Student: How does a binder grip a surface where opposite charges lie among greasy side chains and exposed backbone? The target is a cupin from Cyanophyceae, and the binder is a nanobody.

Target sequence: MFNNSNNPQASILYRHGDVLIRHIASLPVGAQKRLGATLAHGEITGHSHRIQQSHAVQLWVHGSDLFLEVKEPNATLVHEEHRAIELPQGLYHVWRQREYRPDAYVEVVD

Starting nanobody: QVQLVESGGGLVQPGRSLRLSCAASGYTVRYMVLAWYRQAPGKQRELVASIFLDGDTYYADSVKGRFTISRDNGKNTVYLQMNSLKPEDTAVYYCNVRNSGYWGQGTQVTVSS

A model of the two together, with the target as the first chain:
């Protein structure tokens, strides 16, 4: 098994304010495309967590779950109040954490 | 759990073609983003091509127009058709499920006169 080692990036958790994003291997069966590239809105401010290169991604929904497909080598997640995060090509599960964190970062989840 | 098996590599002359296969088990390729990477001696592994859920594709500039990635959901297999091969295409080619950490063992492609 020459280069079939696990990619250490497989457990990465991205945090962008209260938006959490994790790599996934496959989309759930029955997910449907959702238009746009906005992951989350602030209800009052008009601020949003969104992919800057809107044509580089496809959003998917399955029930109440949101998924992100990045189709270019990188896509940039932006928000008016948070540092940008680069998301490599692949599939992601996206959700909101009820407890807010003030900035953006990438952490490895063990 | 997920196993990826590459095949189809070999030694070929410049200008010829090869078709690589990546057979998957444990997951259904229909619902995944799959990619081909390559690593030449002394170089970093580089992304070559990807295929997305709706059939859209991505190609590195160095292979665009010569290589074609495709998927056969019935055989749970992803292919890389490599035409007009050049010596700089010499590398070990790997199949990968993006974001999963699952890699195949690789298949050697050598383009030499």
């Amino acid at each position: 098994m020459f280069n079939n080692s696990n990619n250490p990036q497989a457990s990465i958790l991205y945090r962008h304010g209260d938006v959490l994003i994790r790599h996934i291997a496959s989309l759930p069966v029955g997910a449907q495309k959702r238009l746009g590239a906005t992951l989350a809105h602030g209800e009052i401010t008009g601020h949003s967590h969104r992919i800057q290169q809107s044509h580089a991604v496809q959003l998917w929904v399955h029930g109440s779950d949101l998924f992100l497909e990045v189709k270019e080598p990188n896509a940039t997640l932006v928000h008016e109040e948070h540092r940008a995060i680069e998301l490599p090509q692949g599939l992601y599960h996206v959700w909101r954490q009820r407890e807010y964190r003030p900035d953006a970062y990438v952490e490895v989840v063990d | 759990q997920v196993q990826l098996v590459e095949s189809g590599g070999g030694l070929v002359q410049p200008g010829r073609s090869l078709r690589l296969s990546c057979a998957a088990s444990g997951y259904t390729v229909r619902y995944m983003v799959l990619a081909w990477y390559r690593q030449a001696p002394g170089k970093q592994r580089e992304l070559v091509a990807s295929i997305f859920l709706d059939g859209d594709t991505y190609y590195a500039d160095s292979v665009k127009g010569r290589f074609t990635i495709s998927r056969d959901n019935g055989k749970n297999t992803v292919y890389l058709q490599m035409n007009s091969l050049k010596p700089e295409d010499t590398a070990v080619y790997y199949c990968n499920v993006r974001n999963s950490g699952y890699w195949g063992q690789g298949t050697q492609v050598t383009v030499s006169s």

Tutor: It has to cover the greasy parts while finding partners for the polar groups it buries. Every structure and outcome here is computed, and none is measured. Numbering runs sequentially along each chain, without an antibody scheme. Each mutant is built on and compared with the reference, the best design so far.

Student: What does Y58N + G101R do to binding?

Tutor: Predicted binding is reduced. In CDR2, binder Tyr58 rests on target Pro73, whereas Asn58 hydrogen-bonds to the target's Lys71 backbone. Arg101 in CDR3 only grazes target Asn7, and the pose shifts. The new bond may not repay the lost ring contact, but either edit could be responsible.

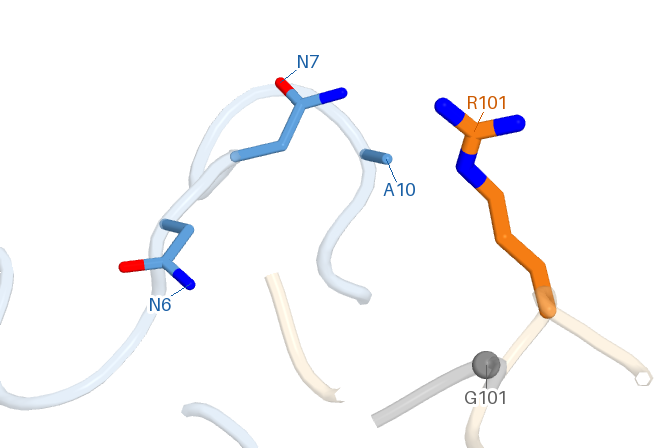
G101R near target Asn6, Asn7 and Ala10, with the old side chain gray, the new one orange and target residues blue. These views use one predicted model apiece and draw its polar contacts as dashes; the text goes by what most predictions agree on, which may be fewer bonds.

Student: Is D54E + D56V a gain or a loss?

Tutor: Seemingly a large loss in the model. Both CDR2 aspartates form salt bridges with target Lys71. Glu54 keeps only the bridge to target Lys33, Val56 finds no steady partner, and the binder moves. Leaving Lys71 without either acid is the likely cost.

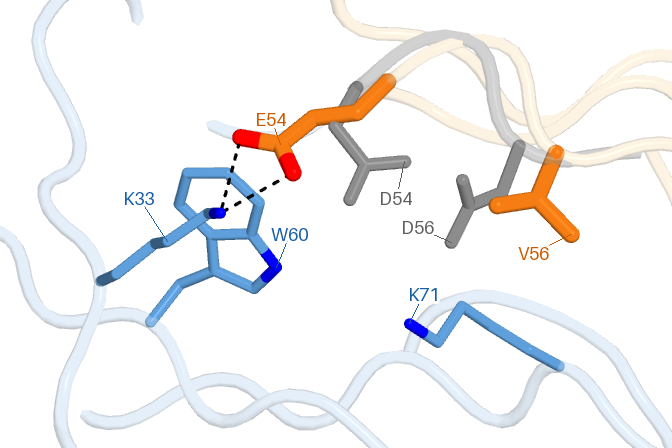
D54E + D56V with target Lys33, Trp60 and Lys71.

Student: Does Y31D + S50R give better affinity?

Tutor: No, far poorer predicted affinity, with no reliable docking arrangement. In the reference, CDR1's Tyr31 lies against target Val29 and pairs backbones with target Leu27, while CDR2's Ser50 hydrogen-bonds to target Gln89. Charge or altered size could upset either spot.

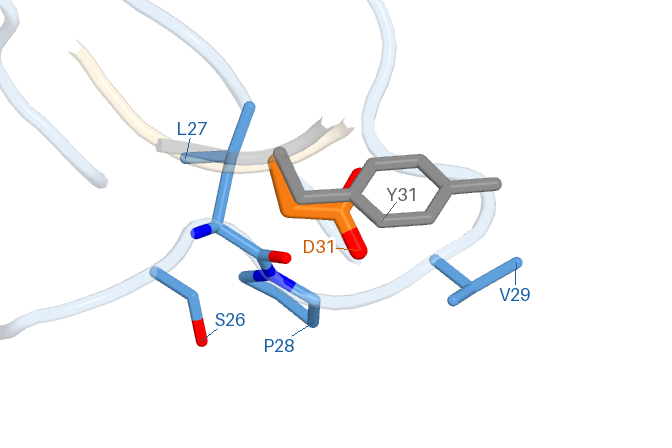
Y31D laid onto the reference pose, near target Ser26, Leu27 and Val29.

Student: How does N99F + G101T compare?

Tutor: It probably matches the reference in predicted binding, so we keep the starting design. In CDR3, Phe99 gives up asparagine's hydrogen bond to target His23 but lies against His23, Pro88 and Tyr92. Thr101 hardly reaches the target, and binder Asp54 loses its packing on target Lys33. Gains and losses may cancel.

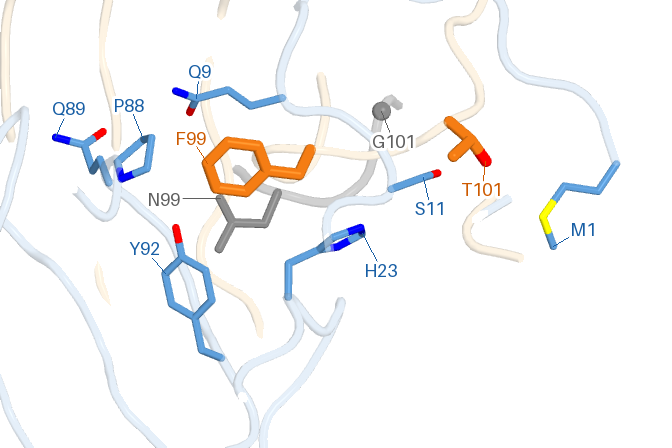
N99F + G101T with target His23, Pro88 and Tyr92.

Student: What is the consequence of D54N?

Tutor: Greatly reduced binding is predicted, and the placement becomes uncertain. Asparagine has nearly aspartate's shape but no charge, which suggests that the salt bridges from binder Asp54 to target Lys33 and Lys71 help anchor the complex.

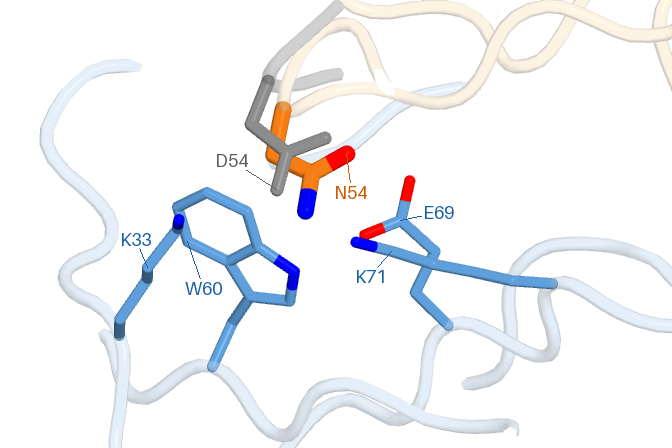
D54N laid onto the reference pose, with target Lys33, Glu69 and Lys71.

Student: Do you count R98K + G101D as a gain or a loss?

Tutor: A predicted gain, and this mutant becomes the reference. In CDR3, Lys98 leans on target Gln89 as arginine does, and Asp101 settles against target Asn7, which glycine only brushes. These small differences neither explain the gain well nor show which edit matters.

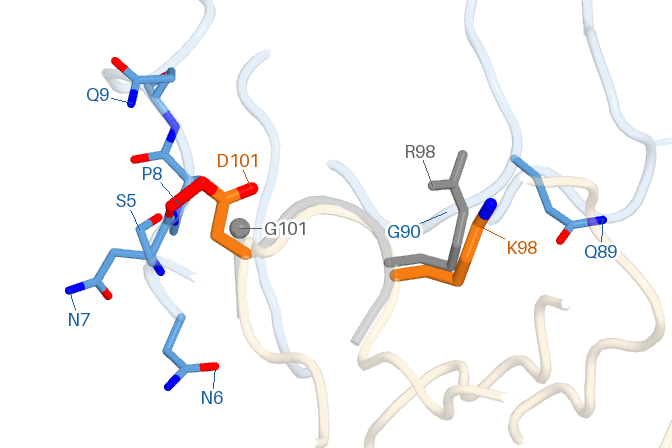
R98K + G101D with target Asn7, Gln89 and Gly90.

Student: Is affinity better with S50K?

Tutor: No, it is expected to be much poorer. Lys50 still hydrogen-bonds to target Gln89, but the pose shifts, binder Phe52 leaves target Glu69, and binder Leu53 loses its backbone bond to Glu69 and its contact with target Leu91. As with the Arg50 mutant, a long, positive side chain seems to fit badly here.

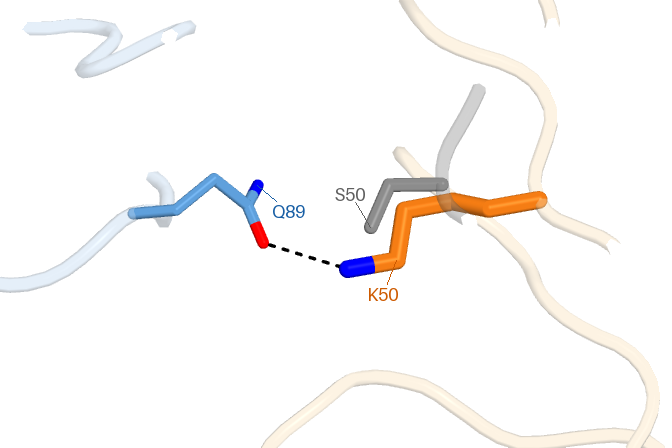
S50K beside target Gln89.

Student: Evaluate V33K + D54W.

Tutor: It probably falls far below the reference, as no dependable pose is predicted. Binder Val33 in CDR1 normally nestles against target Glu69 and Leu91, where lysine may be too long and polar. Trp54 also removes the charge that already appears important, so the lysine's own effect is unknown.

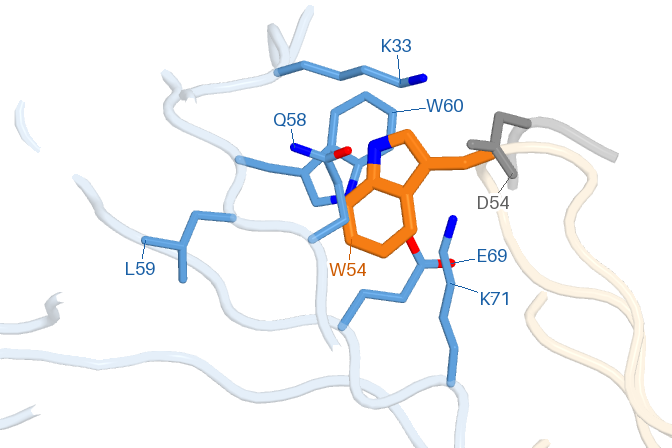
D54W laid onto the reference pose, with target Lys33, Trp60 and Lys71.

Student: Sum up the effect of N99Q.

Tutor: Binding is predicted to weaken. In this reference, binder Asn99 hydrogen-bonds to target His23 and the Leu91 backbone, and touches Gly90. Gln99 retains only the His23 contacts, and binder Val33 loses Leu91. The extra methylene probably misplaces the amide without adding useful packing.

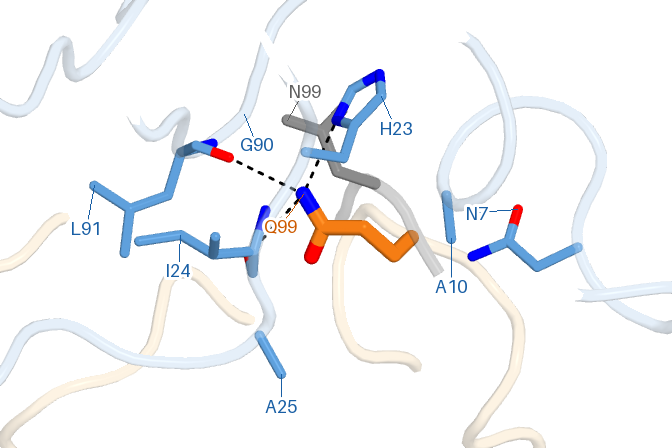
N99Q with target His23, Gly90 and Leu91.

Student: Gain or loss for L53H?

Tutor: A loss, by the prediction. Binder Leu53 in CDR2 fits among target Leu27, Trp60, Glu69 and Leu91. Histidine keeps the backbone bond to Glu69 but packs only on Leu27 and Trp60. Its flat, polar ring seems a poorer fit for this mostly greasy hollow.

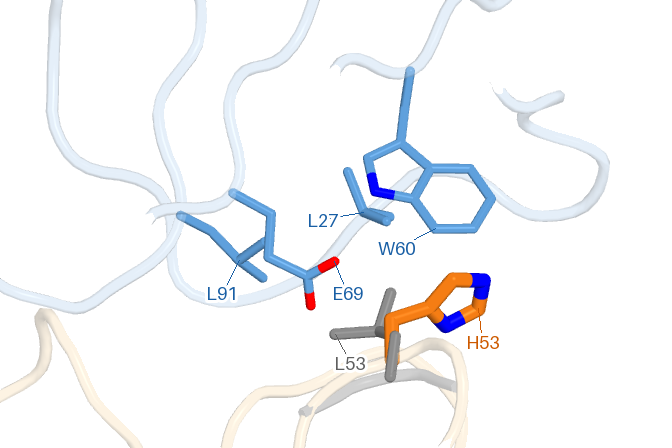
L53H among target Leu27, Trp60, Glu69 and Leu91.

Student: Does F52R improve affinity?

Tutor: No, predicted affinity is far poorer, and the binder finds no convincing position. Its Phe52, in CDR2, lies across target Glu69, Lys71 and Gln89. Arginine might pair with the glutamate, but it removes the ring and puts positive charge near the lysine, either of which could be costly.

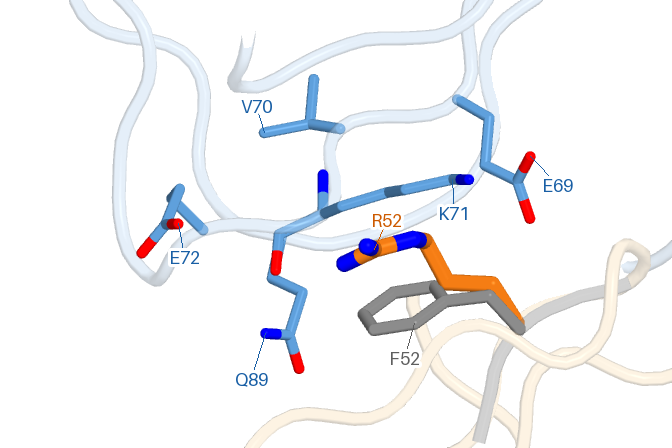
F52R laid onto the reference pose, with target Glu69, Lys71 and Gln89.

Student: How does N99F fare by itself?

Tutor: It is predicted to outperform the reference and takes its place. Phe99 trades asparagine's hydrogen bonds for broad contact with target His23, Pro88, Gly90, Leu91 and Tyr92, so burying this patch seems worth more. The earlier tie has different residues at binder positions 98 and 101, a reminder that context can mask a useful edit.

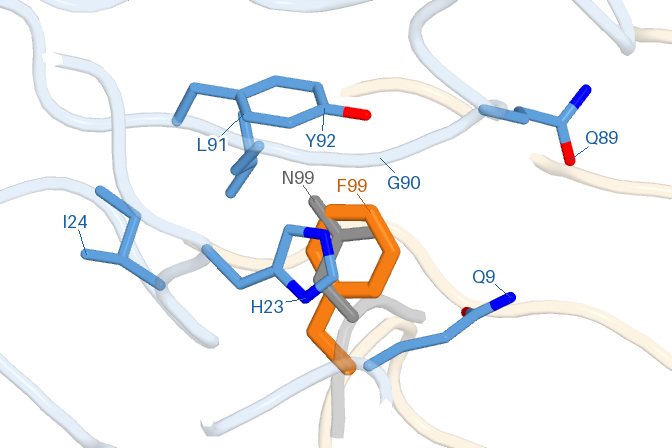
N99F with target His23, Gly90, Leu91 and Tyr92.

Student: What does L53T + K98R mean for binding?

Tutor: Enhanced predicted binding, making this the new reference. Thr53 gives up target Trp60 but keeps Leu27, Leu91 and the backbone bond to Glu69, and its hydroxyl adds a hydrogen bond to Glu69. The restored Arg98 bonds to the backbone of target Gln89, replacing lysine's hydrogen bond and packing there. Both changes could contribute.

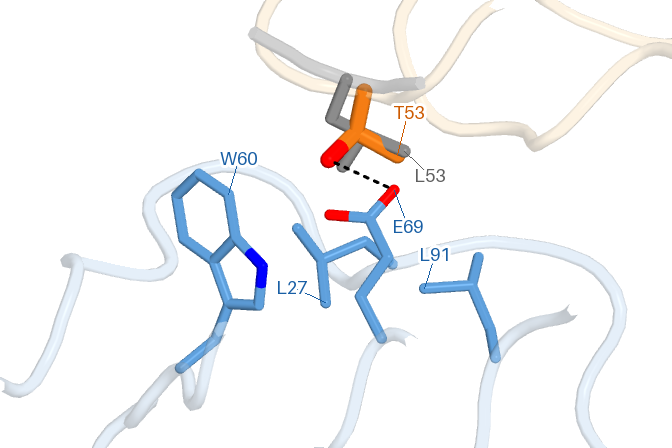
L53T among target Leu27, Trp60, Glu69 and Leu91.

Student: Is Y31G + T53I a gain or a loss?

Tutor: Seemingly a heavy loss in predicted binding. Gly31 preserves the backbone pairing with target Leu27 but has no side chain to cover Val29. Ile53 reaches target Trp60, yet loses Leu91 and the hydroxyl bond to Glu69. The blame cannot be divided between them.

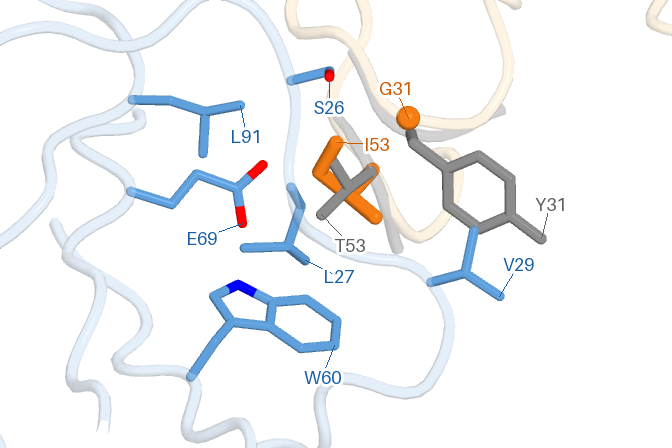
Y31G + T53I with target Leu27, Val29, Trp60 and Glu69.

Student: Does V97K bring better affinity?

Tutor: No, much poorer computed affinity. Binder Val97 in CDR3 only skims target Ala25, and lysine makes no lasting contact. Binder Val33 also loses target Gly90, but the contacts hardly explain so large a drop. Perhaps valine supports the loop's shape.

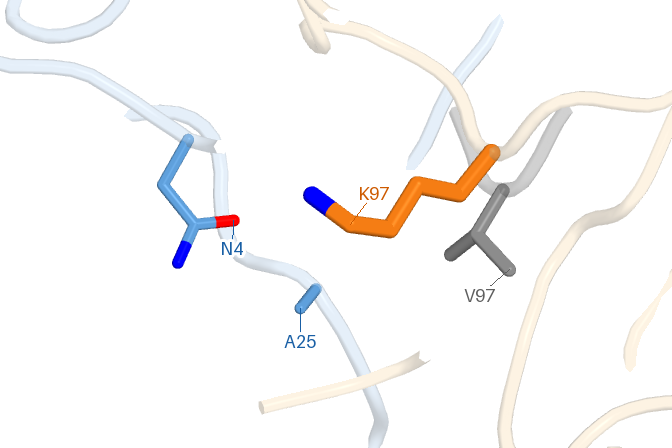
V97K near target Asn4 and Ala25.

Student: Assess D54V + D101E.

Tutor: It is expected to underperform the reference badly. Val54 keeps contact with target Trp60 and removes a likely repulsion from Glu69, but loses both lysine salt bridges, and the pose shifts. Glu101 only brushes target Asn7, where Asp101 by now has no steady contact. The lost bridges are the likelier cause, given D54N.

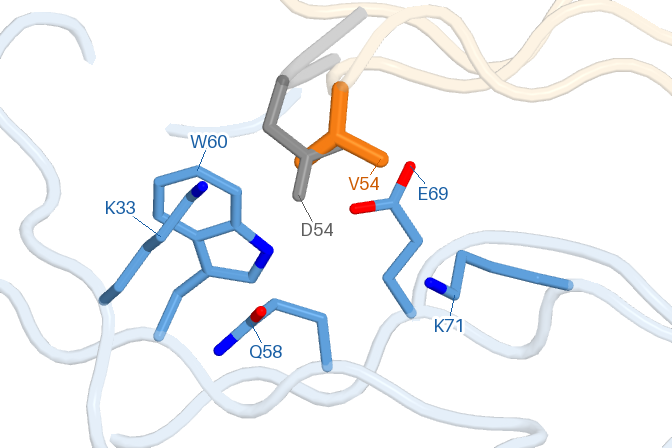
D54V with target Lys33, Trp60, Glu69 and Lys71.

Student: What follows from F52Y + D101N?

Tutor: Sharply reduced predicted binding, with no trustworthy pose. Tyrosine's hydroxyl may crowd the spot where binder Phe52 meets target Glu69, Lys71 and Gln89. Position 101 also loses its charge, however, so the hydroxyl is only a suspect.

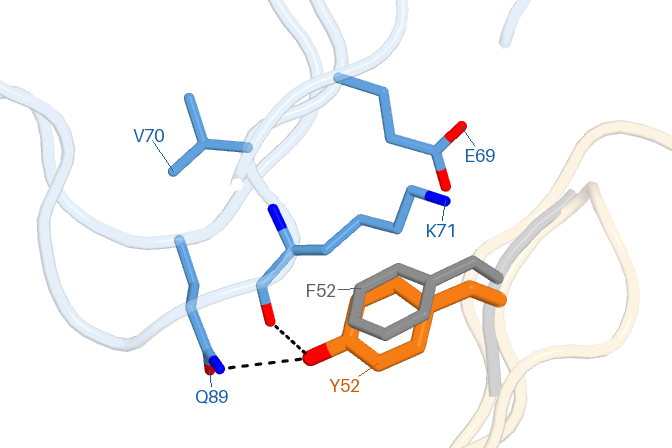
F52Y laid onto the reference pose, with target Glu69, Lys71 and Gln89.

Student: Which design is best overall?

Tutor: The one carrying L53T + N99F + G101D, with position 98 back to arginine. It is predicted to bind far better than the start, with a confidently modelled interface.

Final nanobody: QVQLVESGGGLVQPGRSLRLSCAASGYTVRYMVLAWYRQAPGKQRELVASIFTDGDTYYADSVKGRFTISRDNGKNTVYLQMNSLKPEDTAVYYCNVRFSDYWGQGTQVTVSS

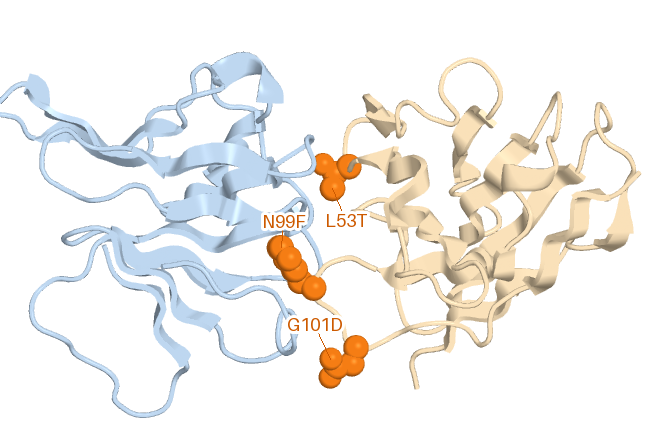
The final complex, with the target pale blue, the binder pale orange and side chains that differ from the start as orange spheres.

Student: So what does this target want from a binder?

Tutor: The predictions favor acids facing its lysines: binder Asp54 for Lys33 and Lys71, supported by Asp56. They favor phenylalanine at binder position 52, over target Glu69, Lys71 and Gln89, and at 99, over His23 and the stretch from Pro88 to Tyr92. Binder position 53 appears to suit a compact side chain that reaches target Leu27 and Leu91, with threonine also bonding to Glu69.

Around these, the favored binder keeps Tyr31 on target Val29, Tyr58 on Pro73, Val33 on Leu91, and Ser50 and Arg98 bonded to Gln89, though most of these are never changed alone. Asp101 stays without a clear role. The predictions argue against neutralizing position 54, placing long positive side chains at 50, 52 or 97, and using histidine at 53 or glutamine at 99.